Researcher: The target is S-adenosylmethionine decarboxylase proenzyme: MGIHIIAEFLGVSPEKISKVEKLREILDRVVAKSNLHVISSSFHQFEPYGVSAVYLLSESHLSIHTWPEHSYAALDIFTCGKNGPAFKAFKLLVEELQPKTVKKKVIRREFLERKSGN

The starting design is a 94-residue minibinder: NKDREDMIEDITFVTNEGIETMKSKGVSKEFRDSLKESYLLLKEIGKTGDLKLARKTRKRIKRESVPVASKYVYLSHFVELAEELFQVVERENQ

Computed backbone of the complex, before any changes:
């Protein structure tokens, strides 16, 4: 059983989300402090600004896409198994990126259909 | 019910983390104790699926936790996870 946190960060300082070097530093701290085990990560630098990043985690993933020209980031954190690290990673992302507004939704993932309880 | 019990596991984690975070930021013991009371009600709902208790608890959380949830990320998680539990209980009673 897992969860999926999807979110939009509005009002993020462009300097934090424009270039791969800065965003990688932020994301590496977040995953390390969240006790997430990173298998690999991939970053793409858009010109003149903007980053797409994906971390493949042992039981999950974390992704973020940024639009510095709109002070905006879209992100998702998906976990299978233990969900605590996802909640912590999200909190740390909010602390690091300091958005003015956060729109988020937490979605539970189940691989079995829900049965009627009787 | 296993599904509701799994939901309570996540609620427990964010409640414990939320209380510790709020304590370190100087949030009153009164508020933190009130959150614990809401959590204990959610545990009972998770165990029993009691619709009447769920509806009462939803009103309590809307009054006490929702207005400040944007200030504390773990409280924001708590509010969303609680709402998922309430929706499950509502569906079970349709």
């Amino acid at each position: 059983m897992g969860i999926h946190i999807i979110a939009e960060f509005l009002g993020v300082s462009p300097e934090k989300i424009s270039k791969v070097e800065k965003l990688r530093e932020i994301l590496d701290r977040v995953v390390a402090k969240s006790n997430l085990h990173v298998i690999s990560s991939s970053f793409h630098q858009f010109e003149p600004y903007g980053v797409s990043a994906v971390y493949l985690l042992s039981e999950s993933h974390l992704s973020i896409h940024t639009w510095p020209e709109h002070s905006y980031a879209a992100l998702d954190i998906f976990t299978c198994g233990k969900n605590g690290p996802a909640f912590k990673a999200f909190k740390l992302l909010v602390e690091e990126l300091q958005p003015k507004t956060v729109k988020k939704k937490v979605i539970r993932r189940e691989f079995l259909e829900r049965k009627s309880g009787n | 019910n296993k599904d509701r019990e799994d939901m309570i596991e996540d609620i427990t984690f964010v409640t414990n983390e939320g209380i510790e975070t709020m304590k370190s930021k100087g949030v009153s013991k009164e508020f933190r104790d009130s959150l614990k009371e809401s959590y204990l009600l959610l545990k009972e709902i998770g165990k029993t699926g009691d619709l009447k208790l769920a509806r009462k608890t939803r009103k309590r959380i809307k009054r006490e936790s929702v207005p400040v949830a944007s200030k504390y990320v773990y409280l924001s998680h708590f509010v969303e996870l609680a709402e998922e539990l309430f929706q499950v209980v509502e569906r079970e009673n349709q």

How does it sit on the target?

Modeller: All the structures and binding effects here are computed, not measured. The binder uses its first and fourth helices. Its Phe13, Val14, Val73, Tyr74, His77 and Leu81 lie against the target helix bearing Phe87, Phe90 and Lys91. Alongside, its Met7, Asp10, Glu80 and Glu84 reach a positively charged target strand running from Lys104 to Arg108.

Researcher: With that as the incumbent, how is the favourability of binding affected by swapping the binder's glutamate 80 to glutamine and leucine 81 to isoleucine?

Modeller: It is predicted to go down. Glu80 lies along the target's Lys104 and Lys105 and hydrogen-bonds to the backbone of Val106, while Leu81 touches target Phe87. Lost charge or altered branching could be responsible, but this design has no reliable pose to show which.

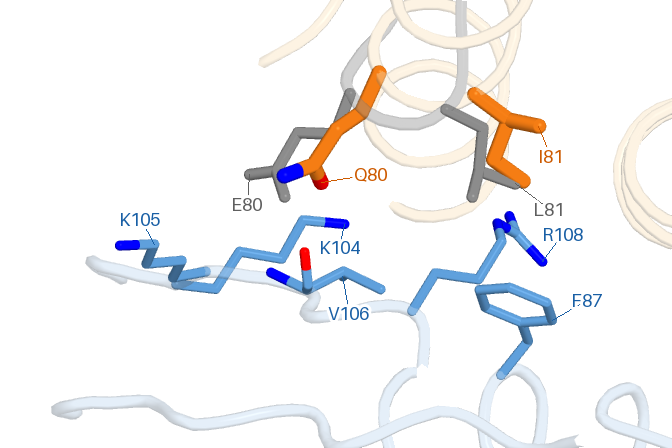
Glutamate 80 to glutamine and leucine 81 to isoleucine, with old side chains gray, new ones orange, and target residues including Phe87, Lys104 and Val106 blue. These views use one predicted model apiece and draw its polar contacts as dashes; some don't hold up in repeat predictions, and the text doesn't count them.

Researcher: Will aspartate 10 to threonine let the binder engage more strongly?

Modeller: No, less strongly, by prediction. Asp10, on the first helix, hydrogen-bonds to target Asn83 and forms a salt bridge with Arg108. Threonine's placement is uncertain, but a neutral side chain cannot supply that charge pair.

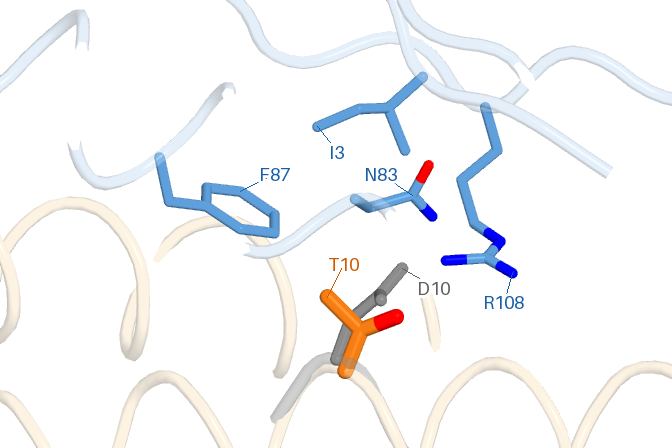
Aspartate 10 to threonine, overlaid on the incumbent's pose near target Asn83, Phe87 and Arg108.

Researcher: Does glutamate 80 to leucine lose or gain affinity?

Modeller: It loses predicted affinity, and its contacts are unresolved. Both designs that remove this acid fall behind, which suggests that negative charge suits the neighbouring target lysines.

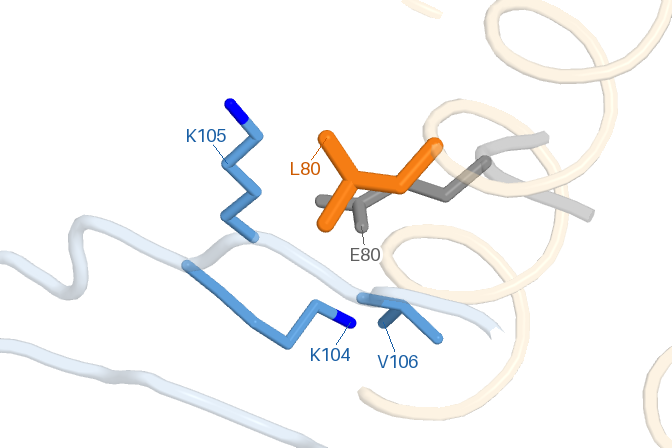
Glutamate 80 to leucine beside target Lys104, Lys105 and Val106.

Researcher: Does tyrosine 74 to histidine strengthen or weaken the complex?

Modeller: It weakens the modelled complex. Tyr74, on the fourth helix, rests against target Phe87 and Lys91. Histidine's smaller, more polar ring may cover them less well, though no dependable pose confirms that.

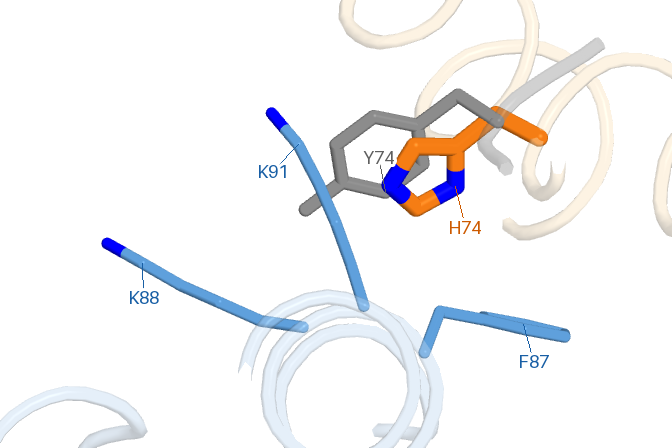
Tyrosine 74 to histidine beside target Phe87, Lys88 and Lys91.

Researcher: How does binding respond to valine 73 to proline together with arginine 91 to phenylalanine?

Modeller: Its computed favourability falls. Val73 nestles against target Phe90, Lys91 and Val94, while binder Arg91 sits near the similarly charged target Arg114. Any relief from repulsion may be outweighed by proline disturbing the fourth helix, but the swaps are not separated and the new arrangement is unclear.

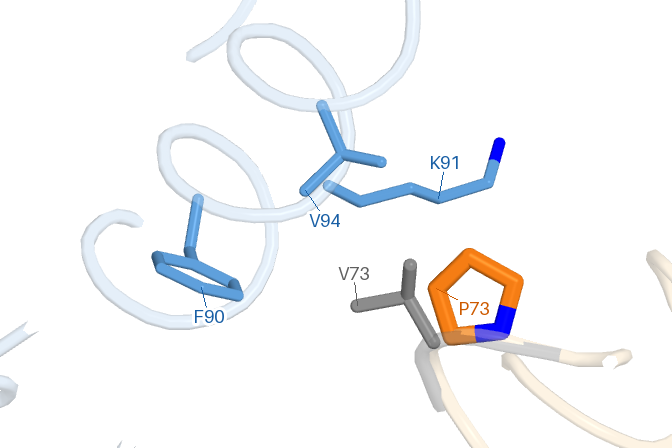
Valine 73 to proline, overlaid on the incumbent's pose near target Phe90, Lys91 and Val94.

Researcher: Will aspartate 6 to tryptophan with tyrosine 74 to lysine give a stronger hold?

Modeller: No, a weaker one is expected. Asp6, on the first helix, only grazes target Met1 and Arg108. Neither new residue can be placed reliably. Lysine removes a ring and could repel target Lys91, though the bulky tryptophan may also contribute.

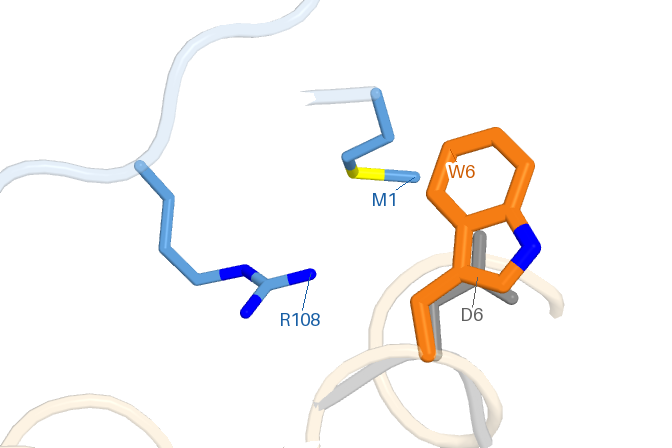
Aspartate 6 to tryptophan, overlaid on the incumbent's pose near target Met1 and Arg108.

Researcher: Is affinity lost or gained with tyrosine 74 to arginine alone?

Modeller: Lost, in the prediction. The geometry is uncertain, but arginine probably gives up the ring's contact with target Phe87 while bringing positive charge toward Lys91.

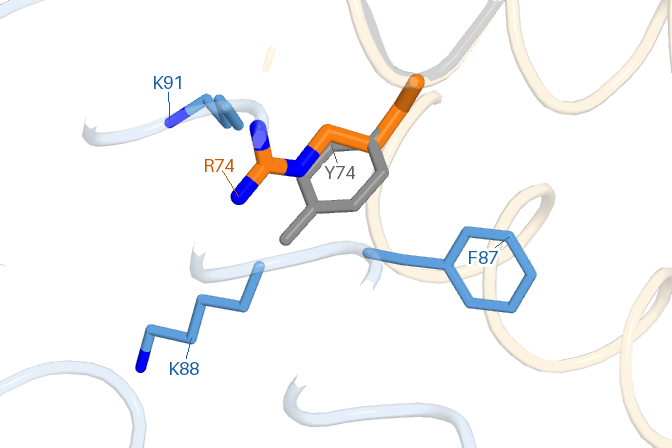
Tyrosine 74 to arginine, overlaid on the incumbent's pose near target Phe87, Lys88 and Lys91.

Researcher: Do methionine 7 to isoleucine and tyrosine 74 to leucine strengthen or weaken the complex?

Modeller: They are predicted to weaken it, with no clear docking arrangement. Met7, on the first helix, lies against target Arg108. Isoleucine may lack its reach, or leucine may be a poor substitute for tyrosine's flat ring.

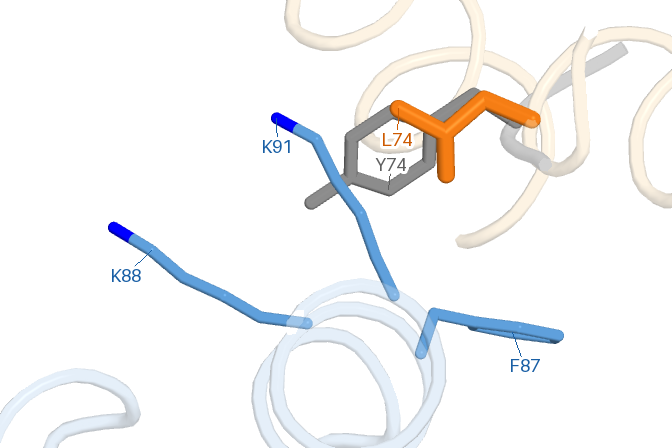
Tyrosine 74 to leucine beside target Phe87, Lys88 and Lys91.

Researcher: What happens to the favourability of binding with valine 14 to tryptophan and glutamate 84 to tryptophan?

Modeller: It drops in the model. Val14 touches target Phe87, and Glu84 leans on target Arg108. The new contacts are unknown, but such large rings could crowd the interface, and an acid beside the arginine is gone.

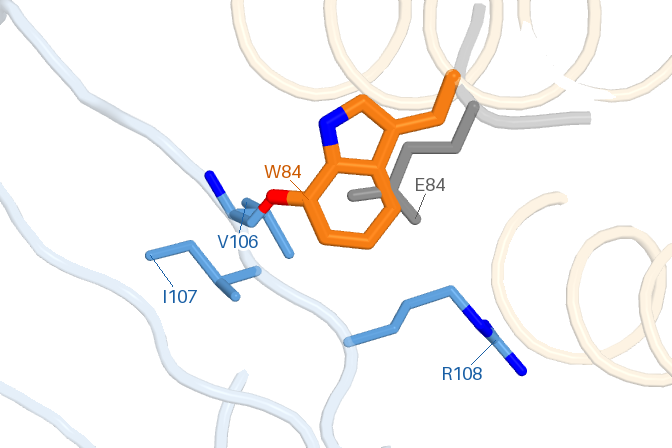
Glutamate 84 to tryptophan beside target Val106, Ile107 and Arg108.

Researcher: Will histidine 77 to leucine let the binder engage more strongly than the starting design?

Modeller: Yes, far more strongly by prediction, and this becomes the incumbent. His77, on the fourth helix, sits among target Phe87, Phe90 and Lys104, hydrogen-bonding to Lys104 and the backbone of Phe87. Leucine keeps those neighbours without the hydrogen bonds, so this largely hydrophobic spot seems to prefer a nonpolar occupant. Salt bridges also appear from binder Glu80 to target Lys104 and from binder Glu84 to target Arg108.

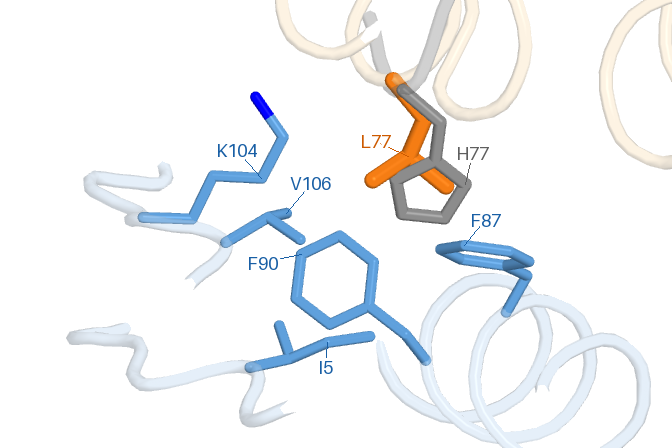
Histidine 77 to leucine among target Ile5, Phe87, Phe90, Lys104 and Val106.

Researcher: Does leucine 77 to tyrosine lose or gain affinity against that incumbent?

Modeller: It loses a great deal of predicted affinity, so leucine stays. The fit against target Phe87, Phe90 and Lys104 gives way to an uncertain pose. Tyrosine's hydroxyl may be costly to bury there, or may simply find no room.

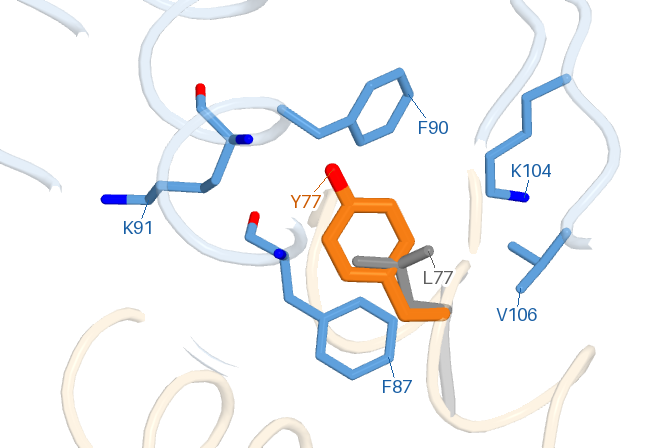
Leucine 77 to tyrosine, overlaid on the incumbent's pose near target Phe87, Phe90 and Lys104.

Researcher: Does threonine 21 to aspartate strengthen or weaken the complex?

Modeller: It strengthens the modelled complex and is carried forward. Thr21, on the first helix, hardly reaches target Lys91, whereas aspartate lies against it and forms a salt bridge. That apparently outweighs the like charges now close together: binder Asp21 with target Glu95, and binder Lys25 with target Lys91.

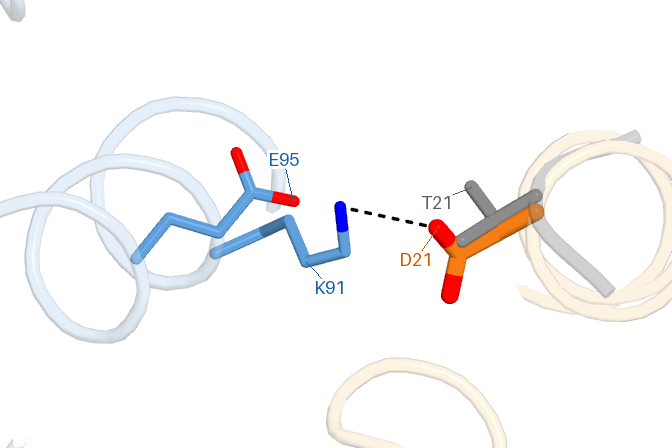
Threonine 21 to aspartate beside target Lys91 and Glu95.

Researcher: How does leucine 81 to valine affect the favourability of binding?

Modeller: It is computed to go down. Leucine rests against target Phe87, while the shorter valine only brushes Phe87 and Arg108, so reach seems to matter. Binder Asp21 also loses its close packing with target Lys91.

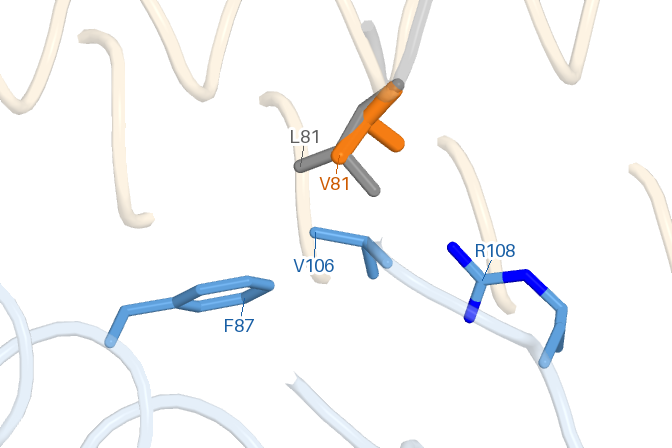
Leucine 81 to valine beside target Phe87, Val106 and Arg108.

Researcher: Will valine 73 to lysine make the binder hold more strongly?

Modeller: No, far less strongly, according to the prediction. No trustworthy pose emerges, but a long, charged side chain plausibly fits badly where valine meets target Phe90 and Val94, especially with Lys91 adjacent.

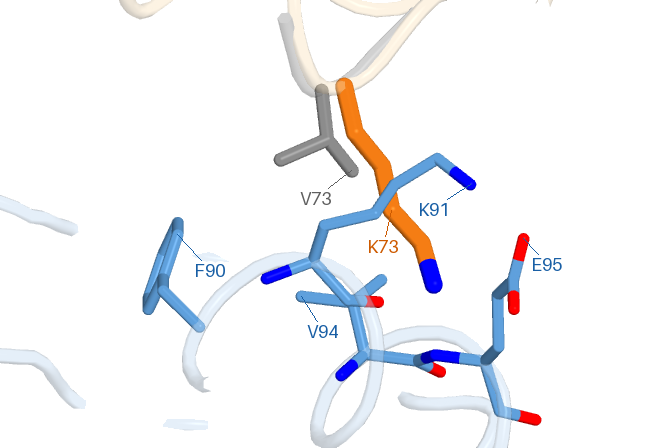
Valine 73 to lysine, overlaid on the incumbent's pose near target Phe90, Lys91 and Val94.

Researcher: Does phenylalanine 13 to tyrosine lose or gain affinity?

Modeller: Neither: predicted affinity is about the same, and phenylalanine stays. Both rings lie against target Gly84 and Phe87, and the added hydroxyl finds no evident partner.

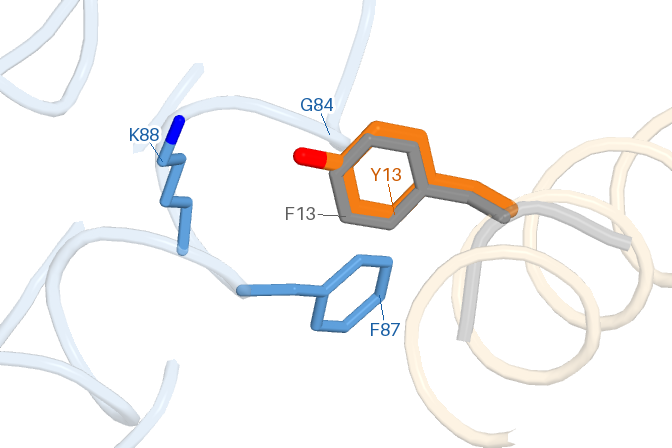
Phenylalanine 13 to tyrosine beside target Gly84, Phe87 and Lys88.

Researcher: Do aspartate 3 to leucine and leucine 77 to phenylalanine strengthen or weaken the complex?

Modeller: They are predicted to strengthen it, and both join the incumbent. Asp3, on the first helix, puts negative charge near target Glu110, and leucine replaces that with an uncharged contact. Phe77 keeps leucine's neighbours and also reaches target Ile5 and Val106, without tyrosine's hydroxyl. Less repulsion, fuller packing or both could explain the gain.

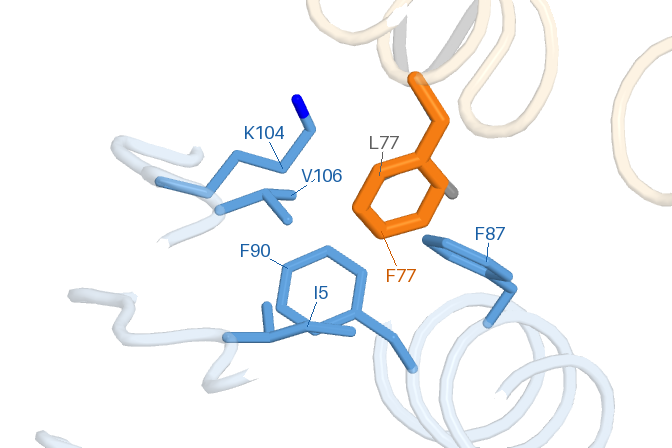
Leucine 77 to phenylalanine among target Ile5, Phe87, Phe90, Lys104 and Val106.

Researcher: How is the favourability of binding affected by aspartate 21 to tryptophan?

Modeller: It goes down in the model, so aspartate stays. Tryptophan still touches target Lys91 but forms no salt bridge. Binder Lys25 no longer sits close to that lysine, yet this relief seems not to make up for the lost charge pair.

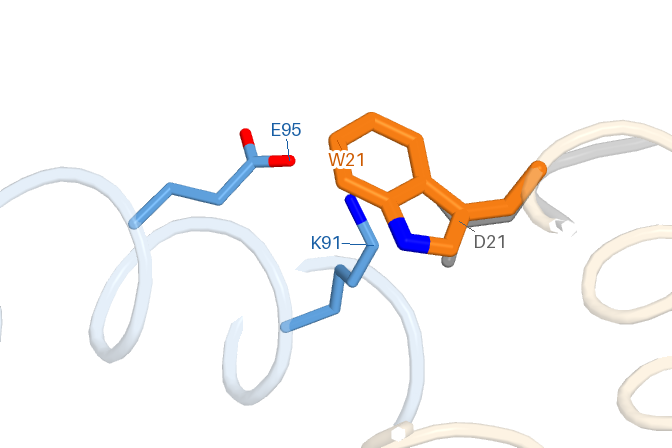
Aspartate 21 to tryptophan beside target Lys91 and Glu95.

Researcher: Which design is best overall?

Modeller: The one carrying aspartate 3 to leucine, threonine 21 to aspartate and histidine 77 to phenylalanine. It is predicted to bind far better than the start, with a confidently modelled interface.

Its sequence is: NKLREDMIEDITFVTNEGIEDMKSKGVSKEFRDSLKESYLLLKEIGKTGDLKLARKTRKRIKRESVPVASKYVYLSFFVELAEELFQVVERENQ

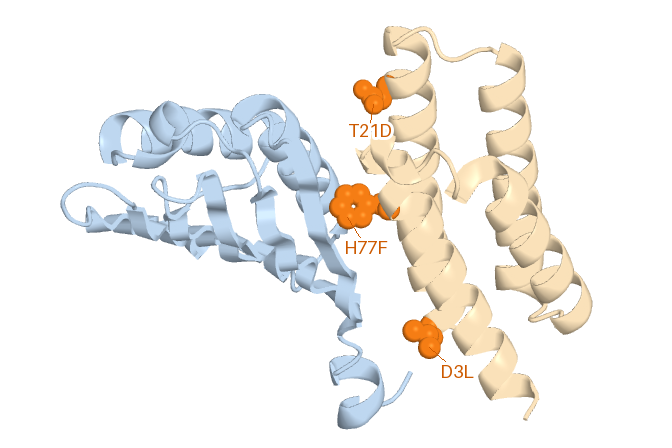
The whole final complex, with the target pale blue, the binder pale orange and side chains that differ from the start as orange spheres.

Researcher: What does this target want from a binder?

Modeller: The predictions favour a hydrophobic centre over the target's Phe87 and Phe90. Binder position 77 does best with a wholly nonpolar side chain: leucine brings a large predicted gain alone, and phenylalanine features in the best design, though its effect is not separated from that of Leu3. Around it, they favour a compact valine at 73, tyrosine's broad ring at 74, leucine's reach at 81, and either phenylalanine or tyrosine at 13.

At the rim, they favour acids facing the target's positive charges: binder Asp10 toward Arg108, Asp21 toward Lys91 and Glu80 toward Lys104. Binder Glu84 near target Arg108, and an uncharged position 3 near target Glu110, also suit their neighbours, though that evidence comes from paired swaps. The predictions argue against polar groups at 77, positive charge at 73 or 74, a shorter side chain at 81, and removing the acids that form salt bridges.